# Minibinder swaps against a gamma-glutamylcyclotransferase AIG2-like protein

The target is a gamma-glutamylcyclotransferase AIG2-like domain-containing protein from Gammaproteobacteria.

Target sequence: MNRLFAYGTLCPDRENAHILGNIGGEWQKASVNGVVHTLDWGPDQGLPALVLDENAPKVSGLVFSTDKLAEHWPMLDEFEGFQYQRVKVMVEFETGEMIESWTYQMNPHAKPMQLESERT

Starting binder sequence: MRTFVFEETLRPVGGEKYYEAELTVPAPPDARLTVEAVDLNTGKPVAAKLYFLDYDPDRGEIDIVAVIEDIKDMKIRRFRFTITVEDPQ

Predicted starting complex, target first:
Amino acid sequence: MNRLFAYGTLCPDRENAHILGNIGGEWQKASVNGVVHTLDWGPDQGLPALVLDENAPKVSGLVFSTDKLAEHWPMLDEFEGFQYQRVKVMVEFETGEMIESWTYQMNPHAKPMQLESERT
Amino acid sequence: MRTFVFEETLRPVGGEKYYEAELTVPAPPDARLTVEAVDLNTGKPVAAKLYFLDYDPDRGEIDIVAVIEDIKDMKIRRFRFTITVEDPQ
């Protein structure tokens, strides 16, 4: 599957648009059911993180499509880091067409340690 | 108190903003953990933070992520992480 639903900094005209721009592909408006939170912990604090929920309202975003995505998933997974998890989701295009896409949702297993104080 | 040492060669991640190492230690999920890190290229200590990732009850092990953020020259580096586990009283 050669599609990625983006809703944050990977989108065009955002801070990290160059990541997908360097791969090259097509963008199309789409939506998913979920809620976007702002991470309040960890190295990605302040960034948007989607929580998918079929009962939630639509979240607008963009689907990036290219045949070249298959060779770039390891780099994208590394770029997103441990606070995000790549999962499959049904996206809805403006035409009403529903199609399966990858997206990076909030990693439901990752959380702060109870004792975050550190020694160096 | 138990101590576990890991040496990892890491590439910068998160858009070259930090290093992360996924580590596994035998400990209950409520154990108190601390981390010390040394950049083996310079021999100097560096600040690191720990984050919880998962617990495997069958093995009695936790998965954690050690993160190093405050390095000016983001390149492939080798780090030593020393994880100290304190069991609950």
């Amino acid at each position: 599957m050669n599609r990625l639903f983006a809703y944050g900094t990977l989108c065009p005209d955002r801070e990290n648009a160059h990541i997908l721009g360097n791969i090259g592909g097509e963008w199309q408006k789409a939506s998913v059911n979920g809620v976007v939170h702002t991470l309040d912990w960890g190295p990605d604090q302040g960034l948007p993180a989607l929580v998918l929920d079929e009962n939630a309202p639509k979240v607008s975003g963009l689907v990036f499509s290219t045949d070249k995505l298959a060779e770039h998933w390891p780099m994208l997974d590394e770029f997103e880091g441990f606070q995000y998890q790549r999962v499959k989701v049904m996206v809805e295009f403006e035409t009403g067409e529903m199609i399966e896409s990858w997206t990076y949702q909030m990693n439901p297993h990752a959380k702060p340690m109870q004792l975050e104080s550190e020694r160096t | 108190m138990r101590t576990f040492v890991f040496e990892e060669t890491l590439r910068p991640v998160g858009g070259e903003k930090y290093y992360e190492a996924e580590l596994t230690v035998p400990a209950p999920p409520d154990a108190r953990l601390t981390v010390e890190a040394v950049d083996l290229n310079t021999g100097k200590p560096v600040a690191a933070k720990l984050y919880f990732l998962d617990y495997d009850p069958d093995r009695g092990e936790i998965d954690i992520v050690a993160v190093i953020e405050d390095i000016k020259d983001m390149k492939i580096r080798r780090f030593r992480f020393t994880i100290t586990v304190e069991d609950p009283q």

All structures and binding effects described here are computed rather than measured.

## Variant 1: E20R/A48R

For the binder swaps E20R/A48R, the prediction is much weaker binding than the starting design, which remains the incumbent. Binder E20, on strand 2, lies against target F82 and hydrogen-bonds to its backbone, while loop residue A48 has no stable contact. The variant cannot be placed reliably on the target, so neither arginine can be singled out.

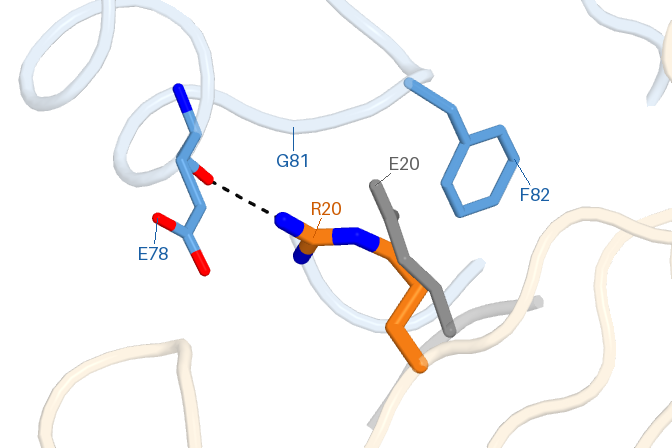
E20R near target E78, G81 and F82, with the old side chain gray, the new one orange and target residues blue. Each close-up shows one of several predicted models, with close polar atoms joined by dashes; the text goes by what most predictions agree on, which may be fewer bonds.

## Variant 2: E20I/V35D/F52H/E69L

The predicted consequence of E20I/V35D/F52H/E69L is weakened binding. In the incumbent, F52 on strand 5 pairs its backbone with target K111 and rests against target K111 and M113. Binder E20 and E69 meet target F82 and P43 respectively, and V35 grazes target E118. No dependable complex emerges, leaving the cause open.

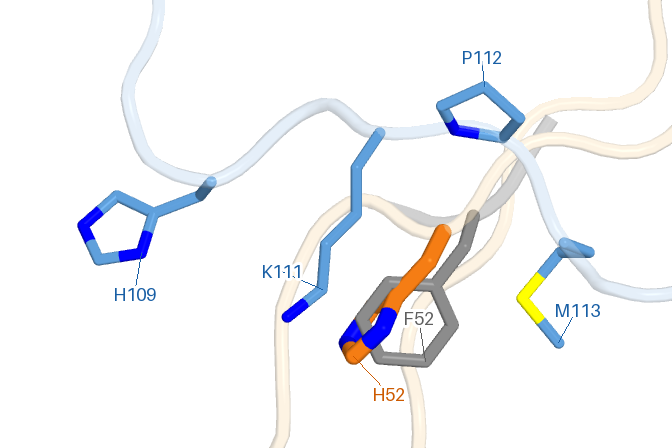
F52H beside target H109, K111, P112 and M113.

## Variant 3: V13L/F52V

After V13L/F52V, the binder is expected to hold the target far more loosely than the incumbent does. The swaps enlarge a loop side chain touching target E78 and remove the ring beside target K111 and M113. Either could disturb the fit, but the new arrangement is too uncertain to tell.

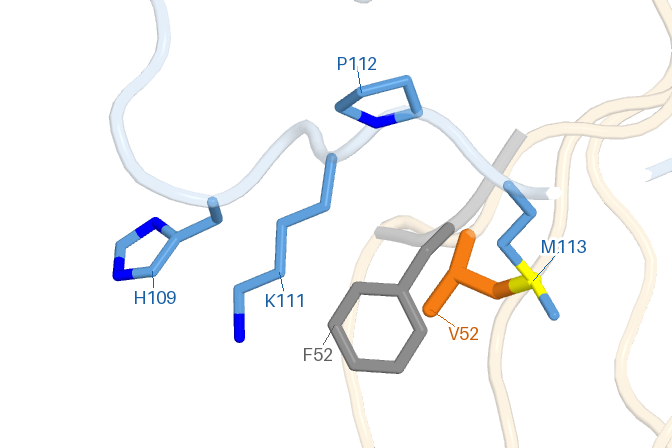
F52V beside target H109, K111, P112 and M113.

## Variant 4: M1P/F4Y/P28S/K49D

Applied to this binder, M1P/F4Y/P28S/K49D is predicted to benefit binding, and the variant becomes the incumbent. On strand 5, K49 only brushes target E118, whereas D49 forms a salt bridge with target R119. That charge pair may help, although the other three swaps, which make no lasting contact, could also contribute.

Elsewhere, binder K17 gains a hydrogen bond to the backbone of target P43, and binder Y18 reaches target F82. Binder V13 loses its packing on target E78, and binder E20 its packing and hydrogen bond with target F82.

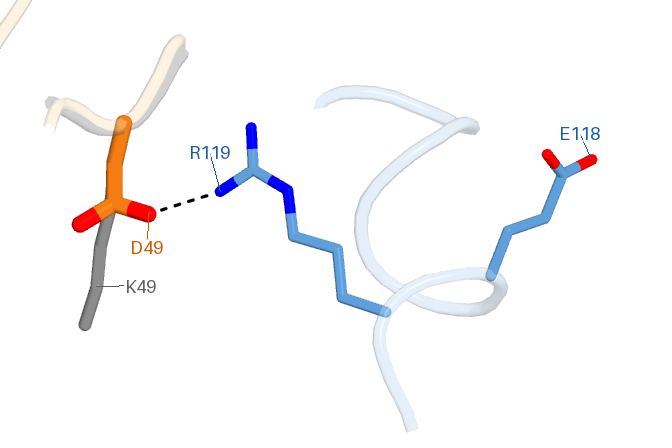
K49D with target E118 and R119.

## Variant 5: D58N/M74K

According to the prediction, D58N/M74K makes the binder better at holding the target, so both swaps carry forward. They make the binder's net charge more positive, but neither loop position steadily touches the target before or after. The contacts do not explain the gain.

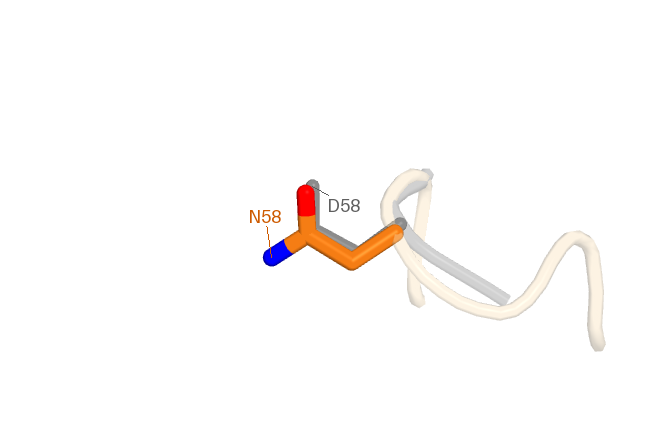
D58N, with no target residue near enough to draw.

## Variant 6: E20A/I62L

For E20A/I62L, the computed call is improved binding, making this the new incumbent. Binder E20 by now only skims target G81 and F82, and alanine gives up that contact. On strand 6, L62 makes a light contact with target M113 that I62 lacks.

Binder R11 regains its salt bridge to target E78, V13 packs there again, and G14 bonds to that residue's backbone, while binder K17 loses its bond to target P43. A better-seated loop may underlie the gain, though neither swap is tested alone.

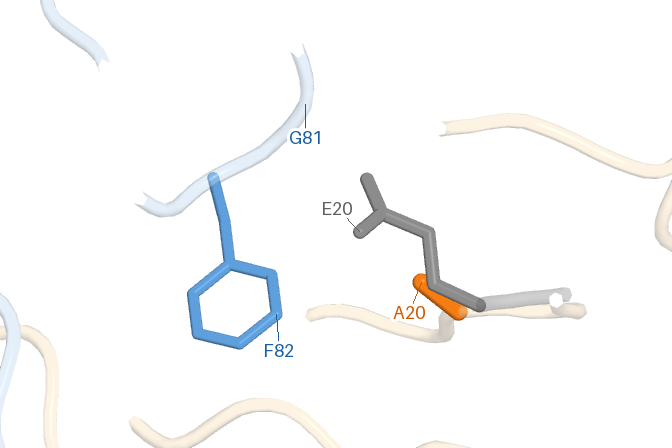
E20A near target G81 and F82.

## Variant 7: G14N/Y18L/L53H/E69D

The modelled consequence of G14N/Y18L/L53H/E69D is greatly weakened binding. Binder N14 keeps the backbone bond to target E78 and adds a hydrogen bond to target F79, but G15 loses its own. Binder L18 retains target P43, which the shorter D69 no longer reaches. Packing on target F82 fades at binder positions 18, 53 and 67, and uncovering that ring plausibly contributes to the loss.

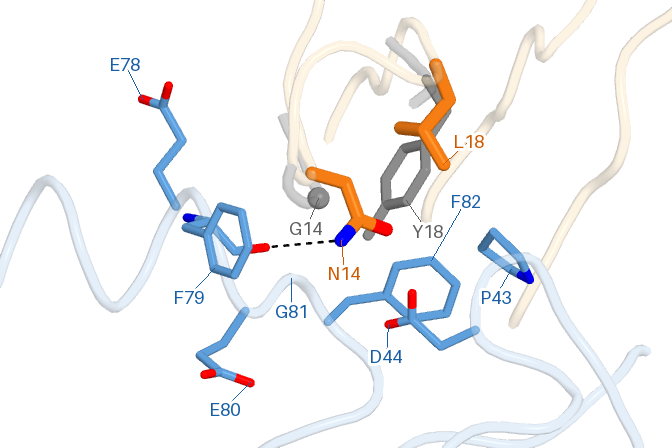
G14N/Y18L with target P43, E78, F79 and F82.

## Variant 8: S28P/F52G

After S28P/F52G, the binder is predicted to grip more loosely than the incumbent. Loop position 28 stays out of the interface. Binder G52 keeps the backbone bond to target K111 but loses the packing, and the binder shifts, restoring a lapsed salt bridge from D49 to target R119. The phenyl ring seems to supply something that backbone pairing cannot.

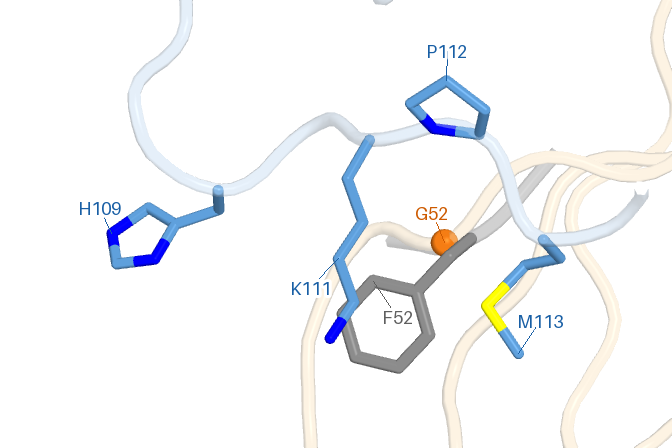
F52G beside target H109, K111, P112 and M113.

## Variant 9: R32K/Y51M

R32K/Y51M is predicted to be highly detrimental to binding. Binder Y51, on strand 5, spans target W41, G42, P43 and F82. Methionine keeps target W41 and F82 and adds P112, but drops G42 and P43, suggesting that a broad ring covers this patch better than a flexible chain. On strand 3, R32K also removes a faint contact with target Q114.

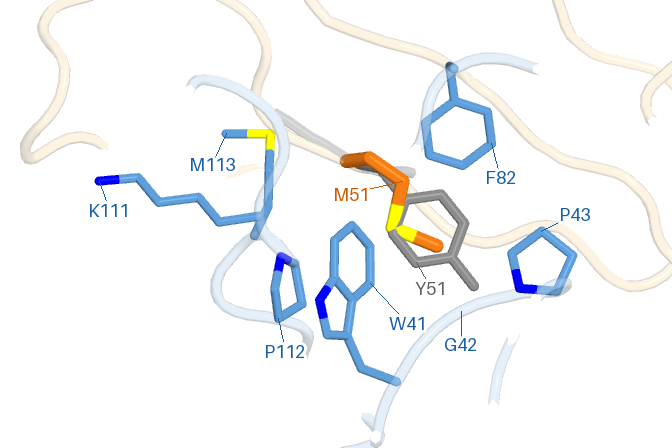
Y51M among target W41, G42, P43, F82 and P112.

## Variant 10: V13R/G15F

By the prediction, V13R/G15F makes the binder far worse at holding the target. Binder R13 still lies against target E78. F15 keeps glycine's backbone bond to target F79 and adds packing on target D44, L47, F79, E80 and Y84. These contacts do not account for the loss, though the loop may need a backbone shape that glycine adopts more easily.

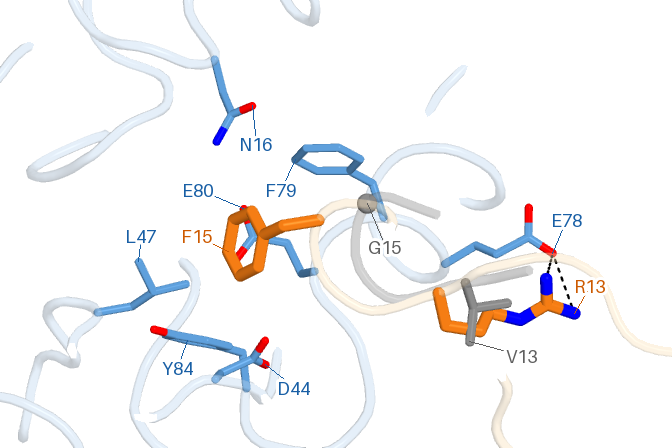
V13R/G15F with target D44, L47, E78, F79, E80 and Y84.

## Variant 11: L50V/F52D

For L50V/F52D, the computed call is much weaker binding than the incumbent's. Contacts change little: binder position 50 still grazes target M113, and D52 both bonds to and rests against target K111. Aspartate may be costly to shield from water here, even beside a lysine, and it generally suits strands poorly.

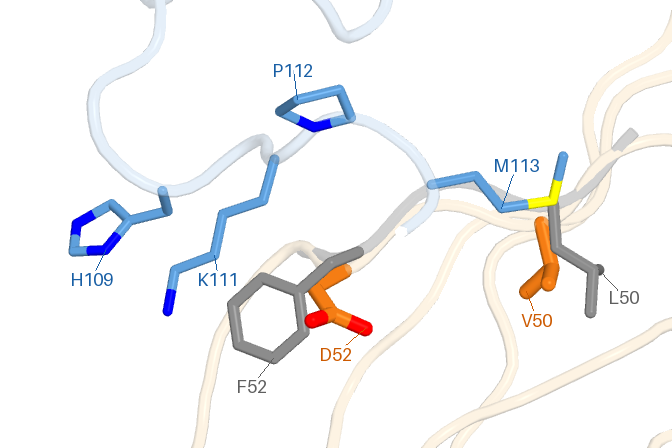
L50V/F52D beside target K111, P112 and M113.

## Variant 12: L50F/L53K

The expected consequence of L50F/L53K is sharply weakened binding. Binder position 50 trades a light touch on target M113 for packing on target L115, and binder R32 gains a salt bridge to target E116. However, L53 sits against target F82 and A110, whereas K53 merely brushes target H109 and A110. Losing that nonpolar contact probably outweighs the additions.

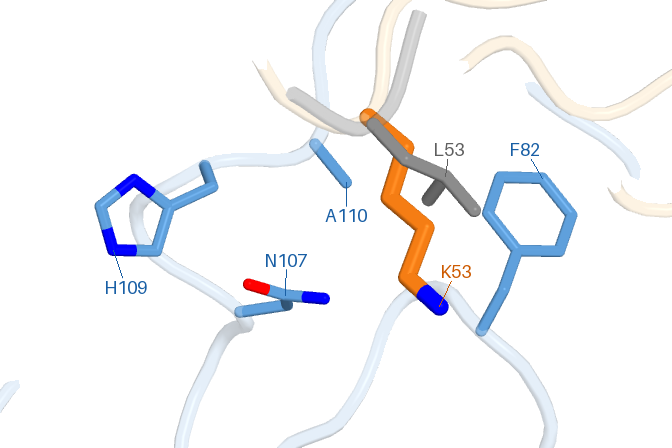
L53K near target F82, N107, H109 and A110.

## Variant 13: G15W/V65Y

After G15W/V65Y, the modelled hold is far looser than the incumbent's. Binder W15 lies against target I19 and F79 but lacks glycine's backbone bond to F79. On strand 6, Y65 meets target F82 as valine does. The result fits a preference for glycine at position 15, although crowding by tyrosine is also possible.

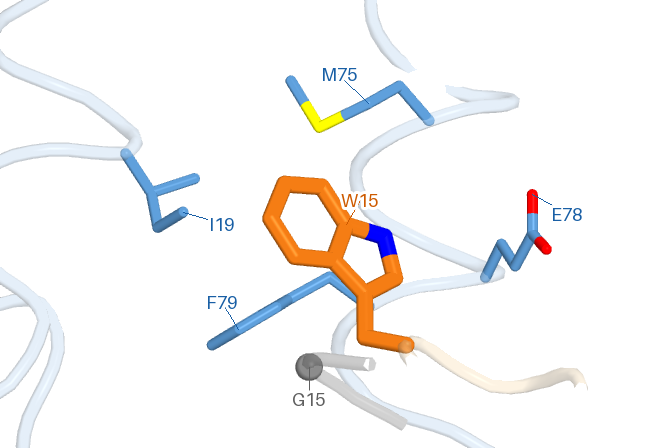
G15W with target I19, M75, E78 and F79.

## Variant 14: K17S/E69K

Applied to the incumbent, K17S/E69K is predicted to harm binding. Binder loop residue K17 forms a salt bridge with target D44, which the short, neutral serine hardly reaches. Binder position 69 stays against target P43 despite its reversed charge, so the lost bridge is the likelier cause.

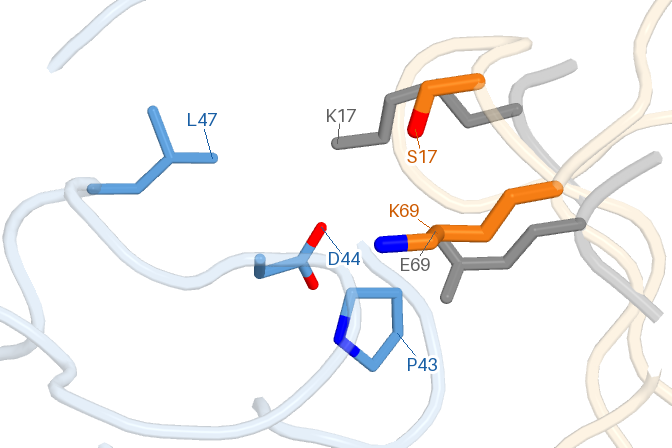
K17S/E69K near target P43, D44 and L47.

## Variant 15: V13L/F52W

According to the prediction, V13L/F52W leaves the binder much worse at holding the target. Binder V13 and F52 contact target E78 and K111 respectively, but their replacements yield no trustworthy placement. Tryptophan may be too bulky, yet V13L also appears in variant 3 and could contribute to both losses.

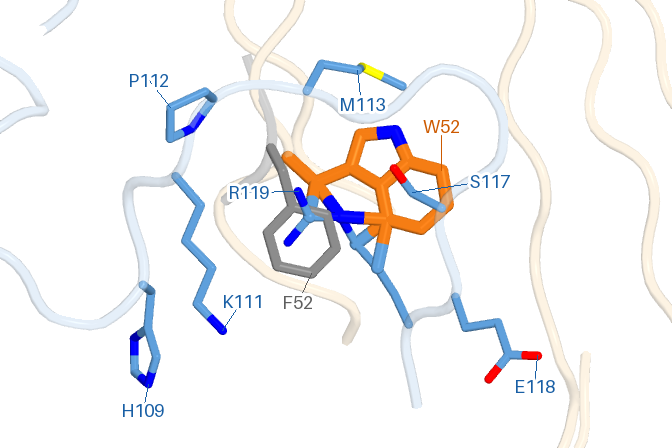
F52W with target K111, M113, S117, E118 and R119.

## Variant 16: R11K/K17I/I64A/V65I

For R11K/K17I/I64A/V65I, predicted binding is weakened relative to the incumbent. Binder K11 preserves the salt bridge to target E78, and I65 still meets target F82. However, I17 cannot pair with target D44, and A64 retreats to a glancing contact with target M113. Either loss may outweigh a new bridge from binder R32 to target E118.

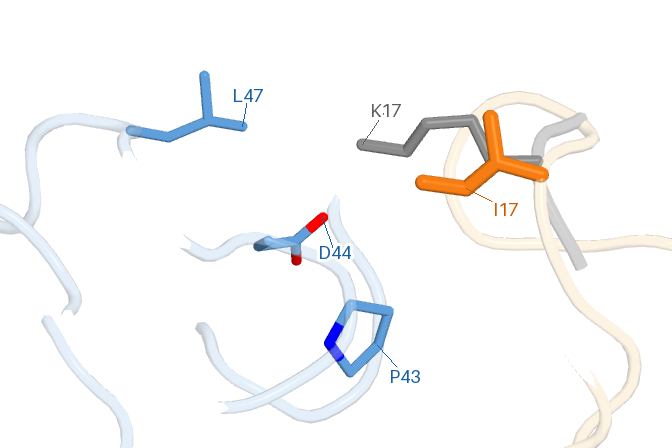
K17I near target P43, D44 and L47.

## Variant 17: R11M/R32V/L53K/L62G

The computed consequence of R11M/R32V/L53K/L62G is greatly weakened binding. R11M removes the charge that pairs with target E78, and L53K puts a charge where leucine meets target F82 and A110. Binder R32 and L62 only skim target Q114 and M113, though glycine could destabilize strand 6. Without a reliable complex, these explanations remain tentative.

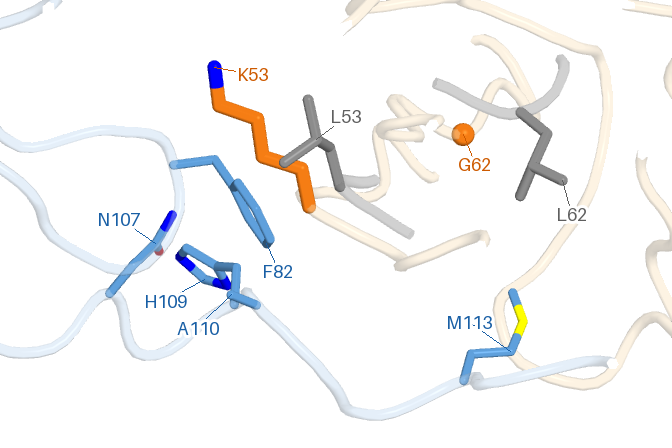
L53K/L62G with target F82, H109, A110 and M113.

## The best design

Variant 6 is the best overall, with a confidently modelled interface and far better predicted binding than the start. It carries M1P/F4Y/E20A/P28S/K49D/D58N/I62L/M74K, accumulated over variants 4, 5 and 6.

Final sequence: PRTYVFEETLRPVGGEKYYAAELTVPASPDARLTVEAVDLNTGKPVAADLYFLDYDPNRGELDIVAVIEDIKDKKIRRFRFTITVEDPQ

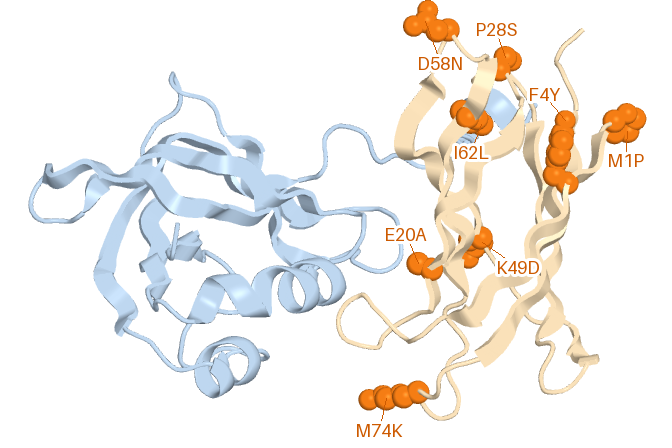
The final complex, with the target pale blue, the binder pale orange and side chains that differ from the start as orange spheres.

## What this target wants

The predictions favor aromatic and nonpolar cover over the patch formed by target W41, G42, P43 and F82, supplied by binder Y18, Y51, L53, V65 and V67, with E69 also against P43. Nearby, they favor binder F52 against target K111 and I64 against target M113. In the binder loop, they favor positive charges at 11 and 17, facing target E78 and D44, with valine at 13 and glycines at 14 and 15 bonding to the backbone of target E78 and F79.

Because swaps come in groups, each preference is an inference. The predicted gains all come from changes at the rim of the interface or away from it. The predictions argue against bulk at binder position 15, a neutral residue at 17, polar side chains at 53, and replacing Y51 or F52, even when new contacts appear.